The starting design was a 69-residue minibinder, modelled with its helix lying across a Topo IA-type catalytic domain-containing protein from Burkholderia ubonensis. The binding changes described here, like the structures, came from computed predictions of the interface rather than from measurement.

Target sequence: MCNSEPRLAHTLFSIQREAAVRFRYDPAATLADLHVLYERGLVSYPRTECGYLPDDQFKAAGKLVKALRGVVRVEGAQSFTVNHKFKGPAWNDARVYEHHGISPTPAGTLALVGLSDAQVNLYLLVCEAFLKLFEAPPS

Starting binder: DDDDAEYVSLVTVIKDGDKATLTAHLYRRDGDKLILVLTREATFPFTGSDEMLIKRAALARALLILEFN

Predicted starting complex, target first:
């Protein structure tokens, strides 16, 4: 089996699929919950078919990666190592169209207040995919 | 680097009935002292599991650092 798709941020379809597999969430409910996260400033716009991210957002990502890598548990991640300086294939202006992949955005602690458990779990899925973009290849 | 200031966060989330209270304090280390630079507190409806409280506290710790910088 050859290598498949490059590692990308979530599209709407991919996070709906992952949420259904992992949590049994209904896809329509997932979209609604992602809009709440977006309105709170926690994630970028969720109605996207693109998992690629603009190059200029890589420069700003370091602070997000440093804050999230210590507290976000990636499923099966006993060996998962994050390198905020690793720029993988998802960072590609030429592949971004209409909207870029779903990514965490800088927000304050109060943005988390009053979220449902489903909304928290979806935020964690967005963060997990984002952090995986910074997993350095084995040396 | 000047941006490498060491921060210490203390976040608790305590469930009481159908509510939880989040209390968050962010300190900047200055030599052997800790200087309080940010406080957040909120009470919200919550009936979820302890696992969900742990997730919420961990995220609050992360976002507290981001909020201050």

At one end of the binder's helix, Met52, Lys55 and Arg56 met the target around Asp117 and Asn121. Further along, Leu59, Ala62, Leu63 and Leu66 rested on a largely hydrophobic surface, and Glu67 reached the target's Thr109. The binder's strands added contacts along one edge.

The sequence containing Arg56 to Asn was predicted to bind much more loosely than the starting design, which remained the incumbent. Arginine had formed a salt bridge with the target's Asp117 and a hydrogen bond to the backbone of its Leu115. The short, neutral asparagine kept neither, and probably offered too little in exchange.

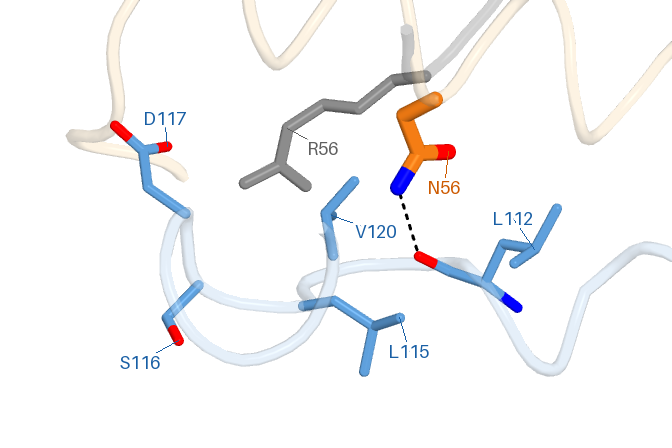
Arg56 to Asn near the target's Leu115, Asp117 and Val120, with the old side chain gray, the new one orange and target residues blue. Here and below, any dashes link polar atoms that lie close in one sampled model; a bond that most other predictions lack is treated as absent in the text.

The variant with Phe44 to Leu and Leu64 to Arg was dropped, its computed binding far worse. The binder shifted, Leu44 lost phenylalanine's contact with the target's Val113, and Arg64 only grazed the target's Thr109, where there had been a backbone hydrogen bond.

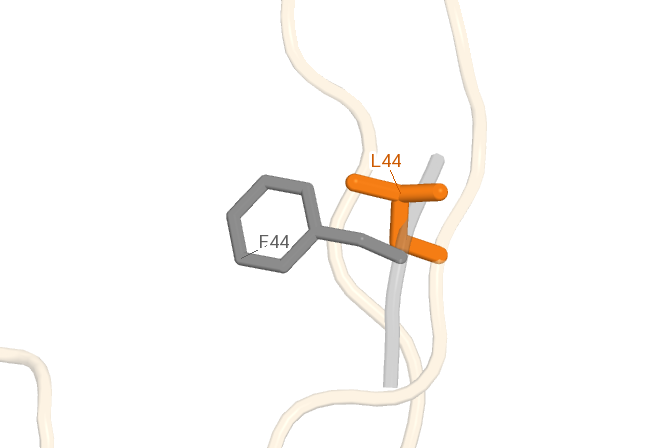
Phe44 to Leu, with the old binder laid onto the new pose and no target residue close enough to draw.

In the variant with Gly48 to Phe, Lys55 to Thr, Leu63 to Phe and Leu66 to Tyr, the predicted hold was far weaker. The model could not place it reliably. Lys55 had hydrogen-bonded to the target's Asn121 and both leucines had packed into the interface, so a lost bond and crowding by rings were both plausible causes.

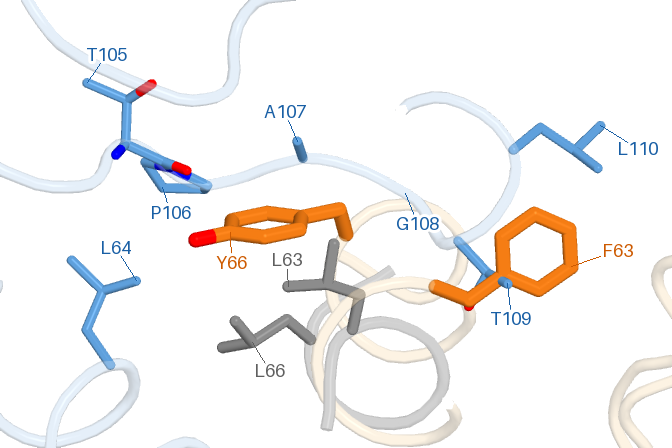
Leu63 to Phe and Leu66 to Tyr, laid onto the earlier pose near the target's Leu64 and Thr105 through Leu110.

With Met52 to Ile applied, modelled binding was greatly reduced, and again no dependable pose emerged. Methionine had lain against the target's Asp117, Val120 and Asn121. Isoleucine is also hydrophobic, but shorter and branched near the backbone, which suggested that reach and flexibility mattered here.

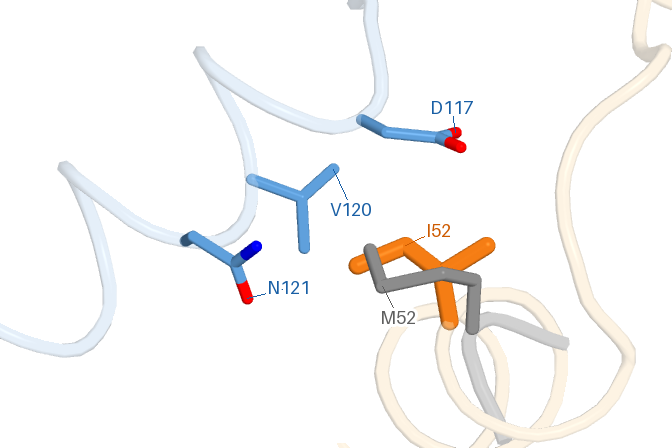
Met52 to Ile beside the target's Asp117, Val120 and Asn121.

Under Leu63 to Tyr and Glu67 to Ser, predicted binding was worse. Tyrosine reached more target residues than leucine and hydrogen-bonded to the target's Tyr123. Serine, however, lost glutamate's bond to the backbone of the target's Thr109, which may have outweighed that gain.

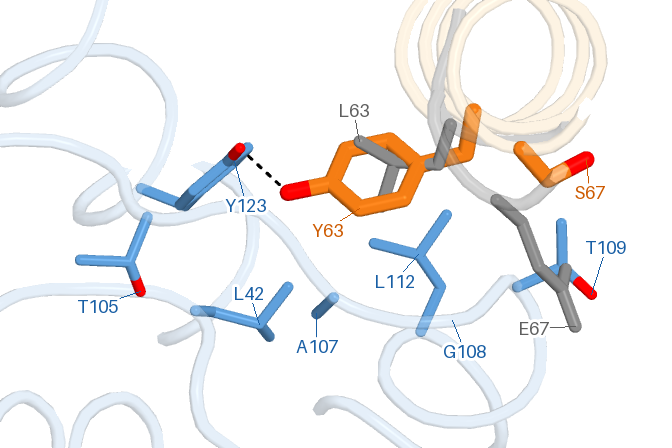
Leu63 to Tyr and Glu67 to Ser near the target's Leu42, Thr109, Leu112 and Tyr123.

Introduced together, Leu10 to Arg and Pro45 to Asn improved predicted binding, and this variant became the incumbent. Neither strand position steadily touched the target before or after, so contacts did not explain the gain. Replacing proline, which often suits strands poorly, might have helped the fold.

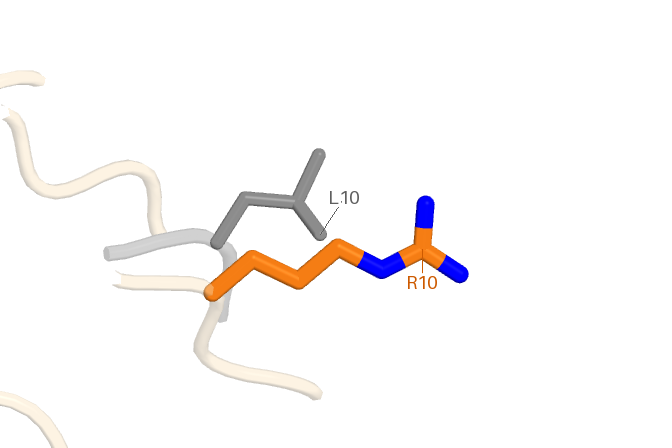
Leu10 to Arg, with no target residue close enough to draw.

The sequence containing Arg40 to Trp and Glu67 to Tyr was expected to bind more loosely than the new incumbent. Tryptophan widened arginine's contact with the target's Leu110 to include Thr109 and Val113. But Tyr67 made no lasting contact, giving up glutamate's hydrogen bonds to the target's Thr109, the likelier cost.

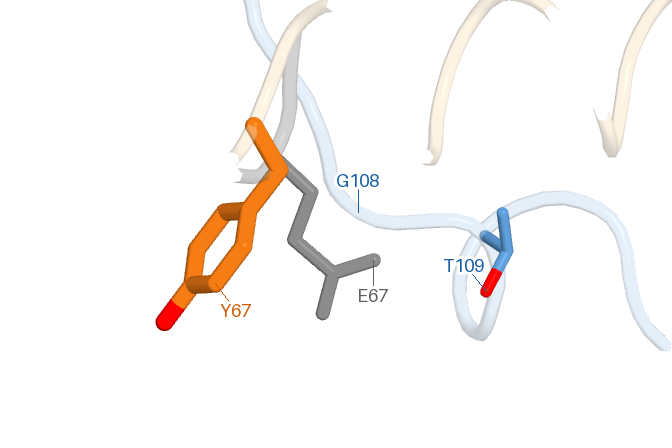
Glu67 to Tyr beside the target's Gly108 and Thr109.

The variant with Arg29 to Val and Arg56 to Lys was set aside for worse computed binding. Position 29 stayed clear of the target. Lys56 kept the bond to the target's Leu115 backbone but lost the salt bridge to its Asp117, hinting that positive charge alone could not reproduce arginine's geometry.

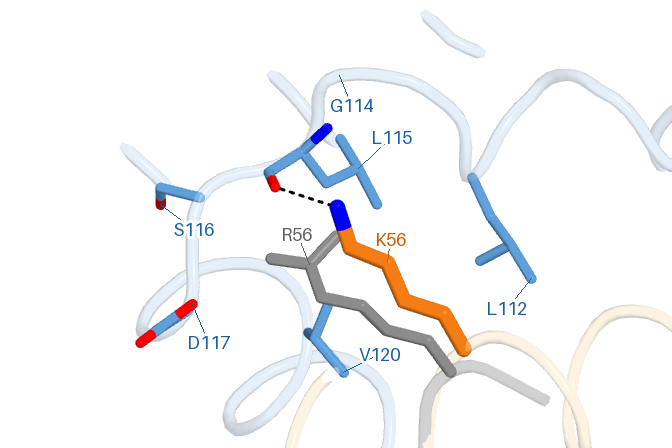
Arg56 to Lys near the target's Leu115, Asp117 and Val120.

In the variant with Asp3 to Trp and Leu66 to Met, the predicted hold was about the same, and the incumbent stayed. Position 3, in a loop, went from brushing the target to no stable contact. Met66 still packed against the target's Leu64 and Ala67, trading Lys63 for Leu68, so another flexible hydrophobic side chain apparently fitted.

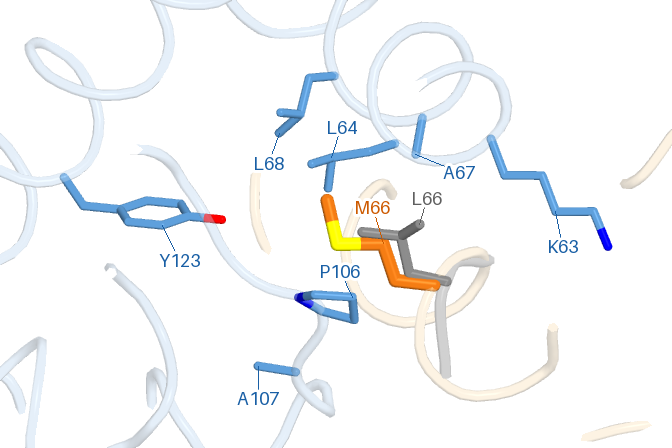
Leu66 to Met among the target's Lys63, Leu64, Ala67 and Leu68.

With Thr47 to Asp and Leu64 to Ala applied, binding was predicted to be reduced. Loop position 47 remained off the interface, while Ala64 lost the backbone bond to the target's Thr109. Alanine has the same backbone atoms, so any effect was presumably indirect; the binder's Phe44, Met52 and Leu66 also shed contacts.

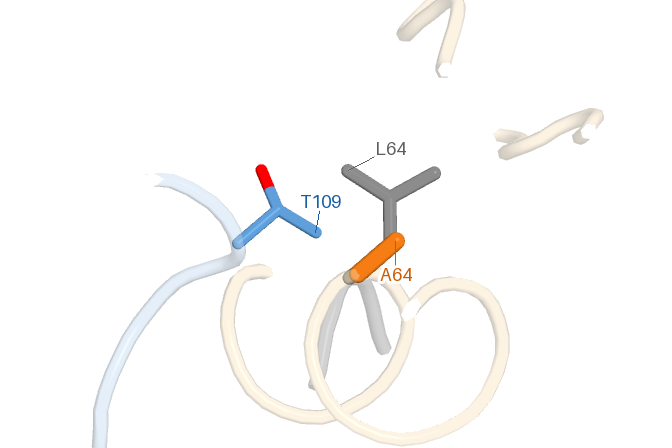
Leu64 to Ala beside the target's Thr109.

Under Arg56 to Phe and Ala60 to Tyr, modelled binding was essentially unaffected, and neither substitution was kept. Phe56 gave up arginine's polar bonds but packed against the target's Leu112, and Tyr60 settled onto the target's Thr109 and Leu112, which alanine had hardly reached. New packing may have paid for the lost bonds.

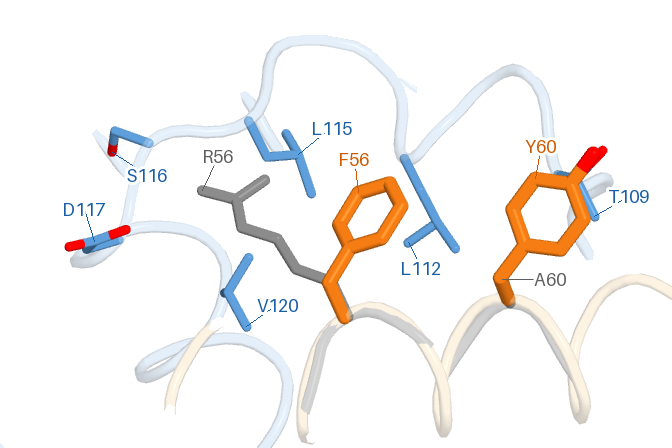
Arg56 to Phe and Ala60 to Tyr near the target's Thr109, Leu112, Asp117 and Val120.

Introduced into the incumbent, Lys55 to Tyr and Asn69 to His were a large setback for predicted binding, leaving the pose uncertain. Lysine had bonded to the target's Asn121 while lying along its Leu124, a double role that a rigid ring might not fill. The terminal Asn69 had made a backbone bond to the target's Lys63, so it could not be excluded.

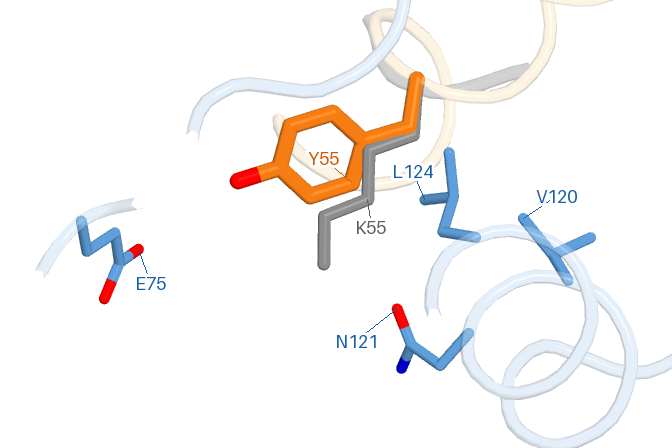
Lys55 to Tyr, laid onto the earlier pose near the target's Glu75, Val120, Asn121 and Leu124.

The sequence containing Arg56 to Asn and Leu59 to Lys was predicted to bind more loosely. The binder moved, and Asn56 bonded to the backbone of the target's Leu112 in place of arginine's partners. Lys59 found a salt bridge with the target's Glu75 but left its Leu112 and Tyr123, probably a poor trade in a hydrophobic patch.

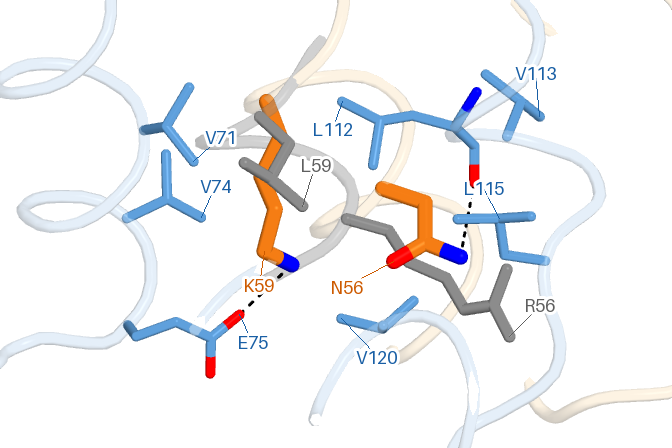
Leu59 to Lys and Arg56 to Asn near the target's Val71, Glu75, Leu112 and Val113.

The variant with Val13 to Pro, Ala42 to Ile, Phe46 to Tyr and Leu63 to Ala was a keeper, with better computed binding, and became the incumbent. Pro13 stayed off the interface, Ile42 still touched the target's Val113, and Tyr46 still skimmed its Asp117. Ala63 retained leucine's partners, the target's Gly108, Thr109 and Leu112, while the binder's Lys55 gained a salt bridge to the target's Glu75. Less bulk may have let the helix settle, but no substitution could be credited alone.

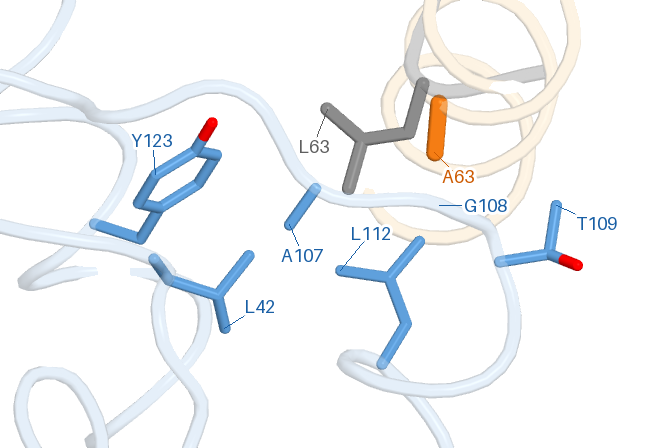
Leu63 to Ala near the target's Gly108, Thr109, Leu112 and Tyr123.

In the Ser9 to Trp variant, the predicted hold was stronger, making it the incumbent. Neither residue at this strand position steadily touched the target, and the binder's Lys55 even lost its new salt bridge. The contacts left this gain unexplained.

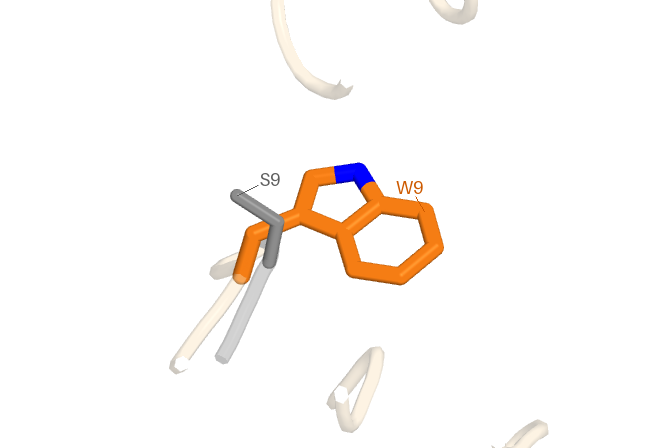
Ser9 to Trp, with no target residue close enough to draw.

With Lys55 to Phe, Arg56 to Leu, Ala63 to Tyr and Glu67 to Ser applied, modelled binding was sharply reduced. The pose moved, and the polar bonds to the target's Asn121, Asp117, Leu115 and Thr109 disappeared. Phe55 and Leu56 packed on the target's Val120, and Tyr63 bonded to its Tyr123, but these apparently could not replace so many anchors.

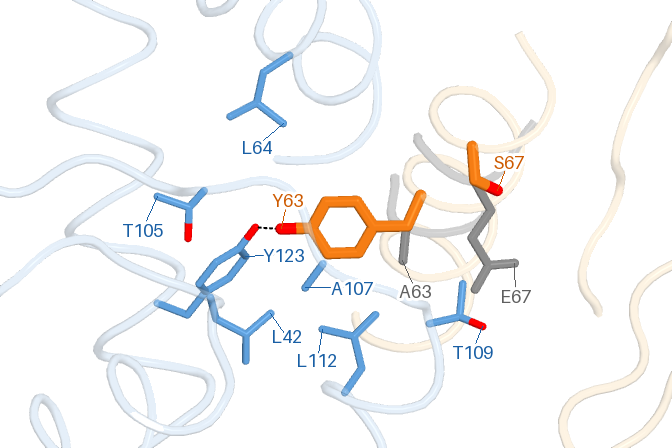
Ala63 to Tyr and Glu67 to Ser near the target's Leu42, Thr109, Leu112 and Tyr123.

Under Thr47 to Asn, predicted binding was about the same, and the substitution was not kept. Position 47 remained away from the target, although the binder's neighboring Tyr46 gained a hydrogen bond to the target's Asp117.

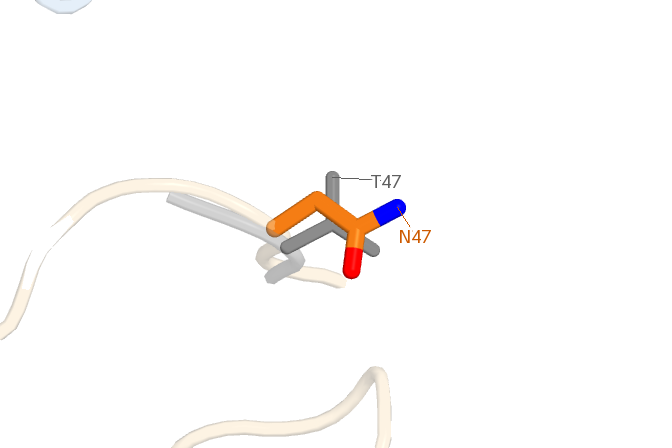
Thr47 to Asn, with no target residue close enough to draw.

The best design therefore carried Ser9 to Trp, Leu10 to Arg, Val13 to Pro, Ala42 to Ile, Pro45 to Asn, Phe46 to Tyr and Leu63 to Ala. It was predicted to bind far better than the start, with a confidently modelled interface.

Final binder: DDDDAEYVWRVTPIKDGDKATLTAHLYRRDGDKLILVLTREITFNYTGSDEMLIKRAALARAALILEFN

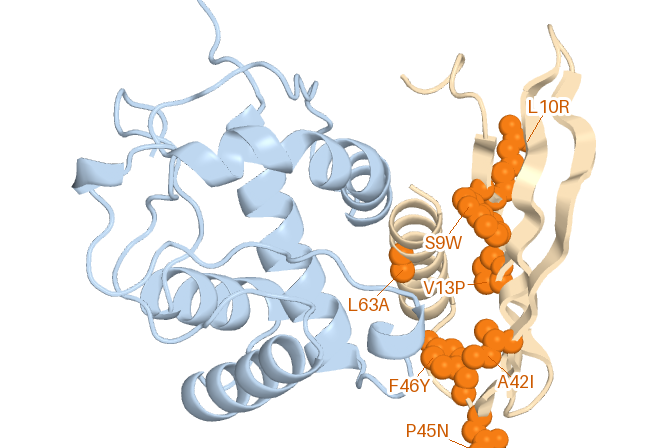
The final complex, with the target pale blue, the binder pale orange and side chains that differ from the start as orange spheres.

For this target, the predictions favored a helix with a hydrophobic middle and polar anchors on either side. At one end, they favored the binder's flexible Met52, Lys55 reaching the target's Asn121, and Arg56 pairing with its Asp117, though aromatics at 56 and 60 together were tolerated. In the middle, they favored leucine at binder position 59, a small residue at 63, leucine at 64, and leucine or methionine at 66. At the far end, they favored Glu67 bonding to the target's Thr109.

The choices to avoid were isoleucine at binder position 52 and asparagine at 56 and, less certainly because they came with other substitutions, rings at 55 or 63, lysine at 59, and any tested replacement of Glu67. Extra contacts alone did not ensure better predicted binding, and some gains came from strand positions that did not steadily touch the target.